A minibinder against the flagellar rod protein FlgB

The target was FlgB, a flagellar basal body rod protein from Deltaproteobacteria, and the starting design was a 94-residue minibinder.

Target sequence: MKTDFTVSVLAKAMNLRLQKHSAIASNLANADTPGFRPRSVSFEESLQQAVERRDTRQLGGLQARIEITDDGVPRLDGNSVSVDKQMAEMTENSTVYSATAEFLRRKLGMIKRVIE

Starting design: MRILLLALKLKDDDGDEIFFYIFKSGGKYYPVEIEVEEDEDDEDAYRAVVALYDLDGEDEDEPVVRREVTIEVRSLDGLEEIAESLVEQYEEAQ

In silico complex, binder last:
């Protein structure tokens, strides 16, 4: 059975957001770990490219890019995690996940058109 | 003032183009969906249904569409600006 391409894209976007959430949670858990440098997860451009090409194989194999990206000047112990920045990113990522889930729910035909 | 957090341009299996945008403004988030059909009477025109959702209502049994408009456009390049305008109009009405 063939899954709708739009559904597949939205589901993949949500999966990538879960991976980003995990990275942010790990950064926060290591906010006091000497030498720790935060991981940044990016996927938006790669996702859009797979979508534009309608390449279901590329979409299915798409992985987020994980980079080490300092939040600011490292402390004396080498740790460069900013708790405030990571918490803000966690909140924003969770909100975008929820919005994407709502797009998916509506695409699955659970919501009828309402007042114009 | 408004920050674009997501822009996805999709074409589903039926050939309809669907655009998803999420704007952040004033600490709030504004998901916008645009569904597009080609106008069979005019090869250079599209019929677009633009819907703004409210995430605060997602805990209820039914999701809430805060504003929905149907428009005719000549190009798909300006849909982001149209989505942003709908958000602006909604913010001003609050």
């Amino acid at each position: 059975m063939k899954t709708d391409f739009t559904v597949s894209v939205l589901a993949k976007a949500m999966n990538l957001r879960l991976q980003k959430h995990s990275a942010i949670a790990s950064n926060l858990a290591n906010a006091d770990t000497p030498g720790f440098r935060p991981r940044s997860v990016s996927f938006e451009e790669s996702l859009q490219q797979a979508v534009e090409r309608r390449d279901t194989r590329q979409l299915g194999g798409l992985q987020a890019r994980i980079e080490i990206t300092d939040d600011g000047v490292p402390r004396l112990d080498g740790n460069s995690v900013s708790v405030d920045k990571q918490m803000a990113e966690m909140t924003e990522n969770s909100t975008v996940y929820s919005a994407t889930a709502e797009f998916l729910r509506r695409k699955l035909g659970m919501i009828k058109r309402v007042i114009e | 003032m408004r920050i674009l957090l997501l822009a996805l341009k999709l074409k589903d299996d039926d050939g309809d183009e669907i655009f998803f945008y999420i704007f952040k403004s004033g600490g709030k988030y504004y998901p916008v969906e645009i569904e597009v059909e080609e106008d069979e009477d005019d090869e250079d025109a599209y019929r677009a249904v633009v819907a703004l959702y409210d995430l605060d209502g997602e805990d209820e049994d039914e999701p809430v569409v805060r504003r929905e408009v149907t428009i005719e456009v000549r190009s798909l390049d300006g849909l982001e600006e149209i989505a942003e305008s709908l958000v602006e109009q909604y913010e001003e009405a609050q």

The binder laid its strands across the target's helices. Binder Phe20, Ile22, Pro31, Glu33 and Tyr53 gathered around target Phe103, while binder Leu10 rested against target Thr6, Val9 and Val51. Salt bridges joined binder Asp12, Asp13 and Lys24 to target Lys107, Arg54 and Glu92, respectively. All structures and changes in binding described here were computed, not measured. Each round mutated the working design, the best binder up to that point.

Round 1 assessed Leu6Glu with Tyr29Asn, and the variant was predicted to bind far worse than the working design. Binder Leu6 had grazed target Arg17, Thr100 and Phe103, and binder Tyr29 had leaned on target Thr95. The variant could not be placed reliably, leaving its contacts unknown.

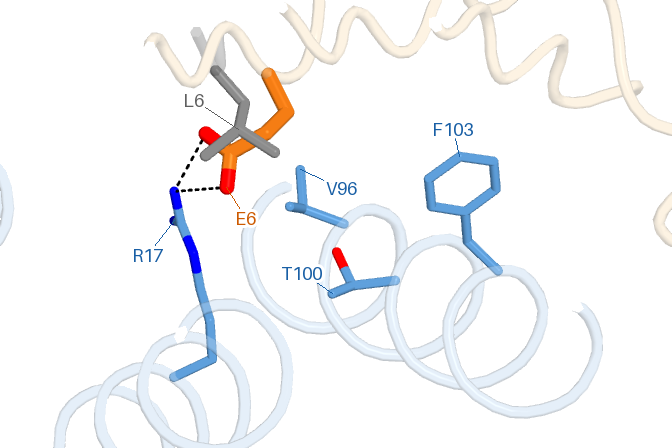
Leu6Glu near target Arg17, Val96, Thr100 and Phe103, with the old side chain gray, the new one orange and target residues blue. Dashes in these pictures mark polar contacts in a single prediction; the text counts only contacts that most of the models share.

Round 2 paired Tyr29Val with Glu33Asp, and the working design was the better predicted binder by far. Both mutations shortened strand 3 side chains, which had reached target Thr95 and Phe103, respectively. Again no trustworthy complex emerged, and neither mutation could be blamed alone.

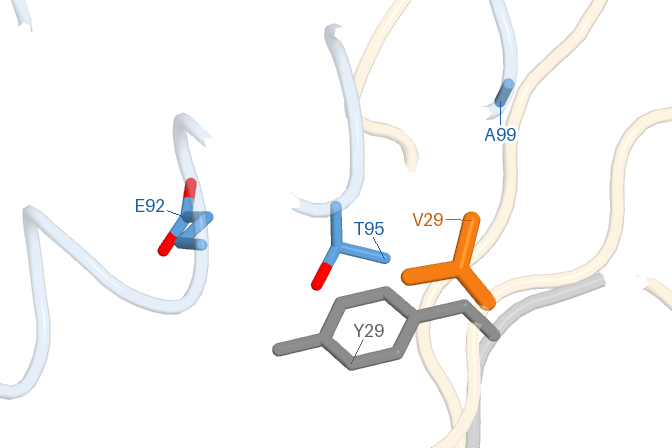
Tyr29Val beside target Glu92, Thr95 and Ala99.

Round 3 brought Glu33Tyr: a far better binder in the prediction, and the new working design. The glutamate had touched target Phe103, whereas the tyrosine lay against both Phe103 and Arg106. An aromatic ring probably suited these neighbours, being able to stack with a phenyl ring or a guanidinium group. Binder Tyr29 also gained a hydrogen bond to target Glu92, although binder Tyr53 lost its hold on target Arg106.

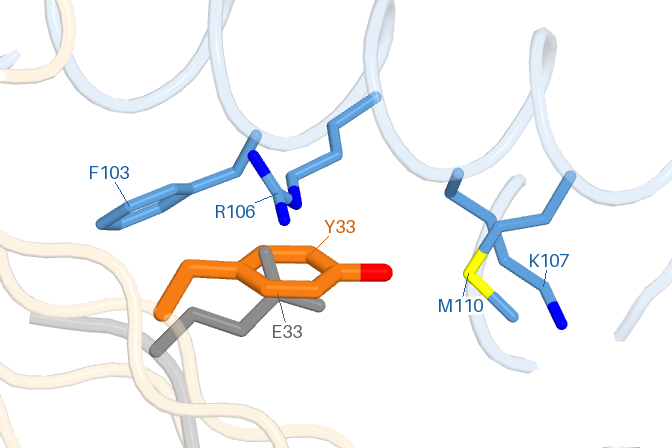
Glu33Tyr among target Phe103, Arg106, Lys107 and Met110.

In round 4, the binder with Ile18Val and Ile22Val was a weaker predicted hit. On strand 2, position 18 moved from target Lys107 to Thr6, and position 22 kept target Phe103 but let go of Val96 and Ala99. Valine may have been too short to cover that hydrophobic patch, though the pairing left this uncertain.

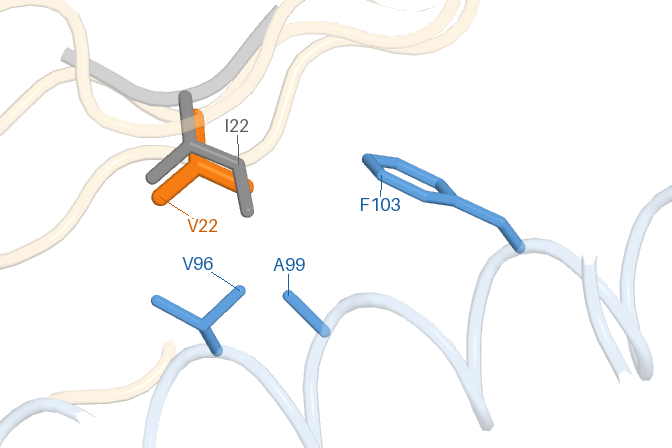
Ile22Val facing target Val96, Ala99 and Phe103.

In round 5, Lys11Glu was computed to be affinity-neutral and was not kept. Either residue hydrogen-bonded to target Arg54 through the backbone, which may be why reversing the charge mattered so little.

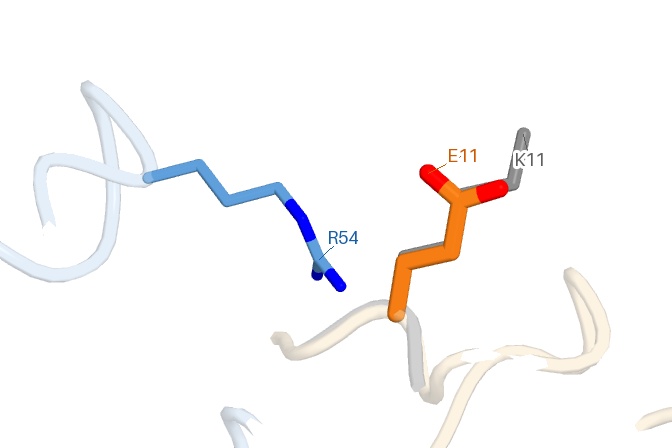
Lys11Glu next to target Arg54.

In round 6, Val49Gln with Leu55Ser left expected binding on par with the working design, which stayed. Position 49 on strand 4 went from brushing target Arg106 to brushing Met110. The loop serine only skimmed target Thr95, where leucine had rested, so that contact seemed dispensable.

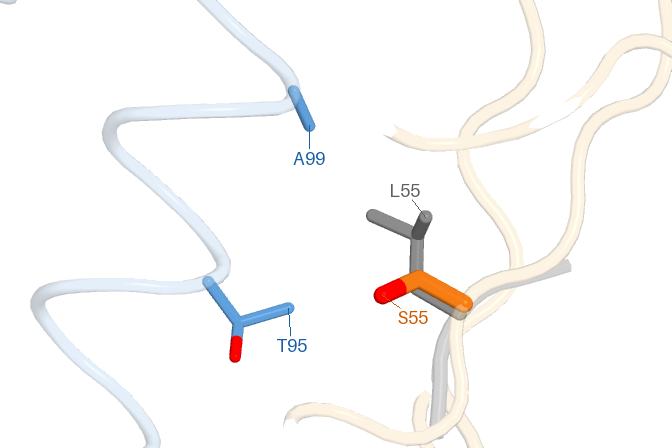
Leu55Ser near target Thr95 and Ala99.

Round 7 assessed Leu5Phe with Glu60Leu, and the variant fell far short of the working design in predicted binding. Phe5 added target Val96 to the leucine's contact with Glu92. Loop position 60, previously without a steady partner, met target Ser94 and formed a backbone hydrogen bond to Ser98. However, binder Lys24 and Tyr29 lost their polar bonds to target Glu92, which may have outweighed the gains.

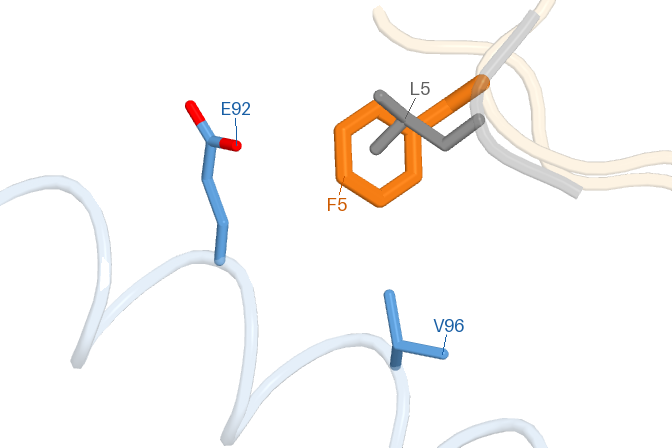
Leu5Phe beside target Glu92 and Val96.

Round 8 tried Phe20Ala, and the variant was the better predicted binder, becoming the working design. The strand 2 phenylalanine had touched target Thr6, Leu10 and Phe103, and alanine kept only Phe103. Binder Leu8 meanwhile reached target Val9, while binder Leu10 lost target Phe5. The contacts did not readily explain the gain, though the large ring may have crowded the interface.

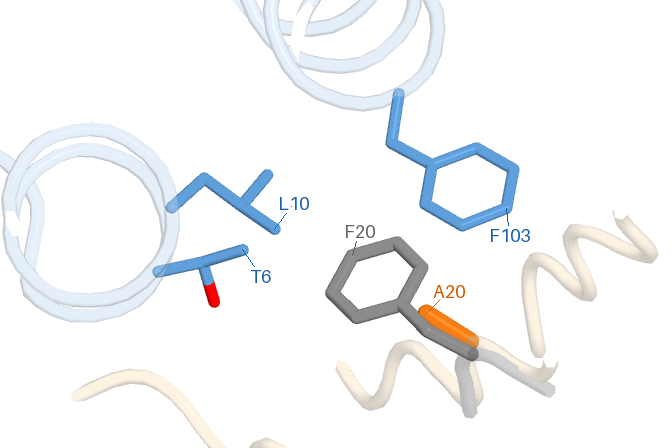
Phe20Ala facing target Thr6, Leu10 and Phe103.

Round 9 combined Tyr29Arg and Tyr53His: a far worse binder, as modelled. Arg29 hydrogen-bonded to target Thr95 but abandoned Glu92, which also lost its salt bridge to binder Lys24. His53 still touched target Glu102, without the tyrosine's hydrogen bond. Either disruption could have been responsible.

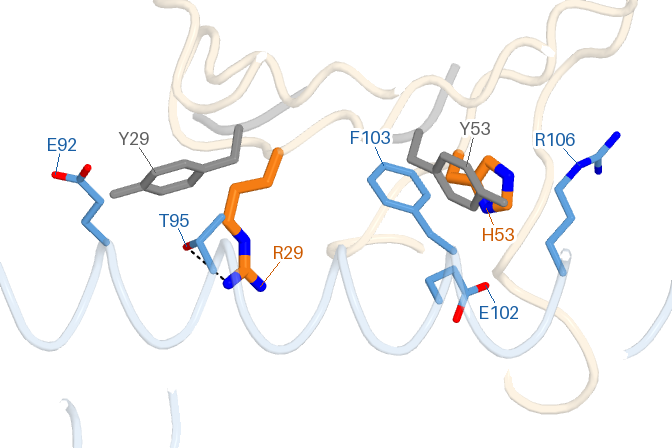
Tyr53His and Tyr29Arg with target Glu92, Thr95, Glu102, Phe103 and Arg106.

In round 10, the binder with Lys9Arg and Leu55Ile was a comparable predicted hit and was set aside. Both swaps preserved side-chain character. Position 9 still only grazed target Val51, and position 55 still sat against target Thr95.

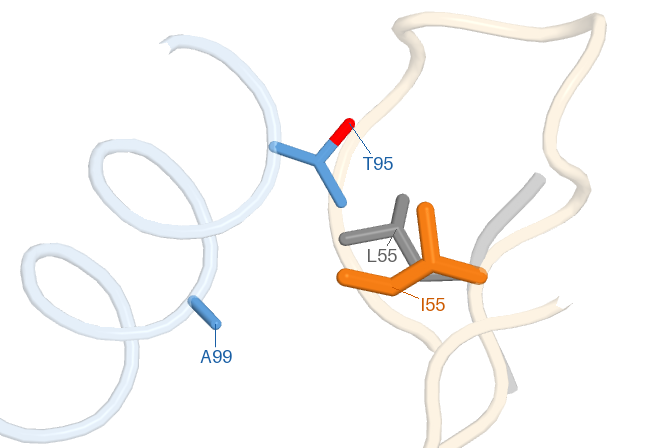
Leu55Ile near target Thr95 and Ala99.

In round 11, Tyr53Glu was predicted to reduce affinity sharply. This strand 4 glutamate touched target Phe103 and formed a salt bridge with Arg106, but gave up the tyrosine's packing and hydrogen bond with target Glu102. Binder Tyr29 also lost its bond to target Glu92. The new ion pair apparently could not replace a ring whose hydroxyl reached the target's carboxylate.

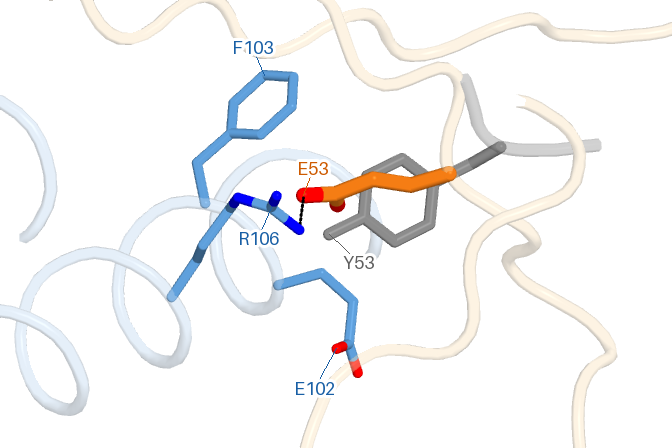
Tyr53Glu among target Glu102, Phe103 and Arg106.

In round 12, Leu10Ile with Leu55Met made the binder superior in predicted binding, and both entered the working design. Ile10 kept target Thr6, Val9 and Val51 and added Phe5. The long, flexible Met55 extended from target Thr95 to Ser98 and Ala99, and binder Asp61 gained a hydrogen bond to target Thr95. Broader packing at either site could have helped.

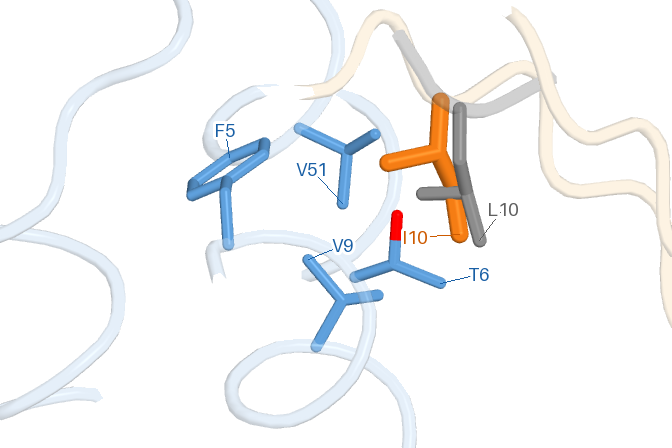
Leu10Ile against target Phe5, Thr6, Val9 and Val51.

Round 13 assessed Ala7Ser, which was predicted to perform like the working design and was dropped. The strand 1 backbone hydrogen bond to target Gln48 persisted, and the hydroxyl found no new target partner.

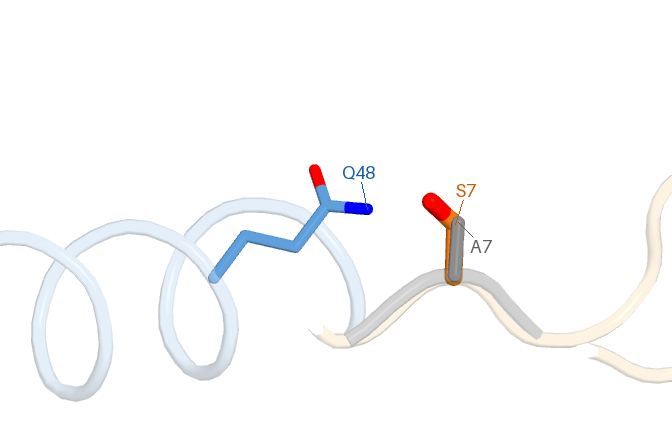
Ala7Ser next to target Gln48.

Round 14 tried Leu6Tyr, and the working design remained the better predicted binder. Leucine had lain against target Phe103, whereas tyrosine met Val96 instead. Binder Leu5 lost target Val96, and binder Met55 lost target Ser98 and Ala99, suggesting that the larger ring disturbed the fit.

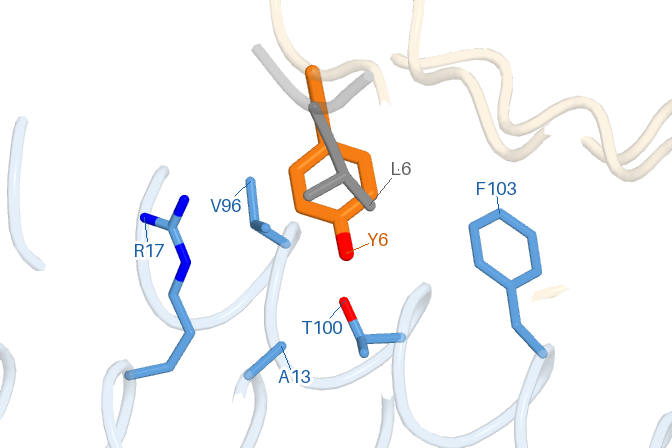
Leu6Tyr near target Ala13, Arg17, Val96, Thr100 and Phe103.

Round 15 joined Ile10Val and Tyr33Arg: a far worse predicted binder. The shorter Val10 no longer reached target Val51. Arg33 kept target Phe103 and Arg106 but brought a positive charge close to the latter, and binder Leu6 and Ile22 lost target Phe103. Repulsion and thinner packing were both plausible causes.

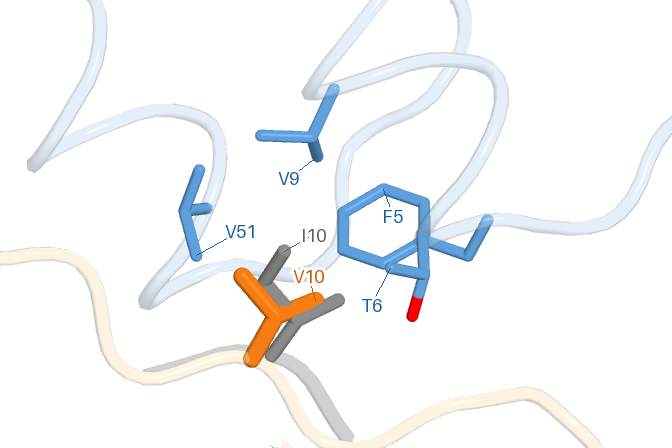
Ile10Val against target Phe5, Thr6, Val9 and Val51.

In round 16, the binder with Asp61Asn was a comparable predicted hit, so the working design stood. The loop asparagine kept the aspartate's hydrogen bond to target Thr95 and added one to Ser94, to no evident benefit.

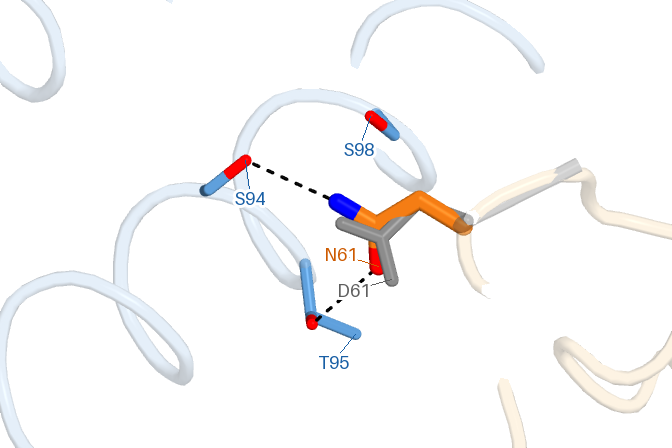
Asp61Asn beside target Ser94, Thr95 and Ser98.

The best design overall carried Leu10Ile, Phe20Ala, Glu33Tyr and Leu55Met. It was predicted to bind far better than the starting design, with a confidently modelled interface.

Final design: MRILLLALKIKDDDGDEIFAYIFKSGGKYYPVYIEVEEDEDDEDAYRAVVALYDMDGEDEDEPVVRREVTIEVRSLDGLEEIAESLVEQYEEAQ

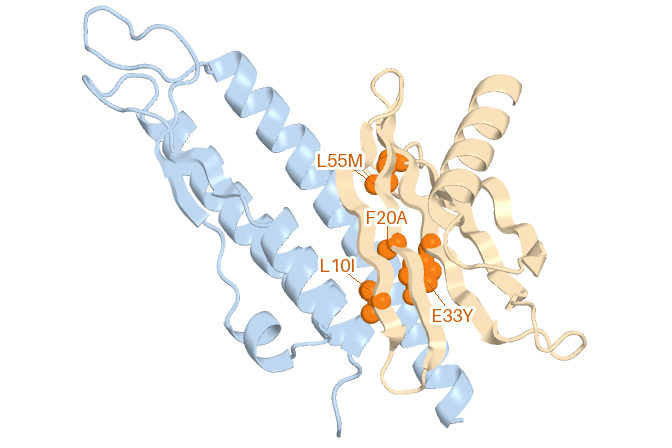
The whole final complex, with the target pale blue, the binder pale orange and side chains that differ from the start as orange spheres.

Taken together, the predictions favored a close hydrophobic fit around target Phe103, with tyrosine at binder position 33, alanine at 20 and leucine at 6. Tyrosine was preferred at binder position 53, facing target Glu102. Evidence from paired mutations also favored isoleucine at binder positions 10 and 22, covering the target's Val9 and Val96 patches, and methionine at 55. Every variant replacing binder Tyr29, which held target Glu92 alongside binder Lys24, fared far worse, though it was never changed alone.

The predictions argued against large rings at binder positions 6 and 20, against glutamate at 53 and, less certainly, against positive charge beside target Arg106 or a shorter side chain at 22. Binder positions 7 and 11, which bonded through the backbone, tolerated the substitutions tried, and an extra hydrogen bond or salt bridge did not by itself assure better predicted binding.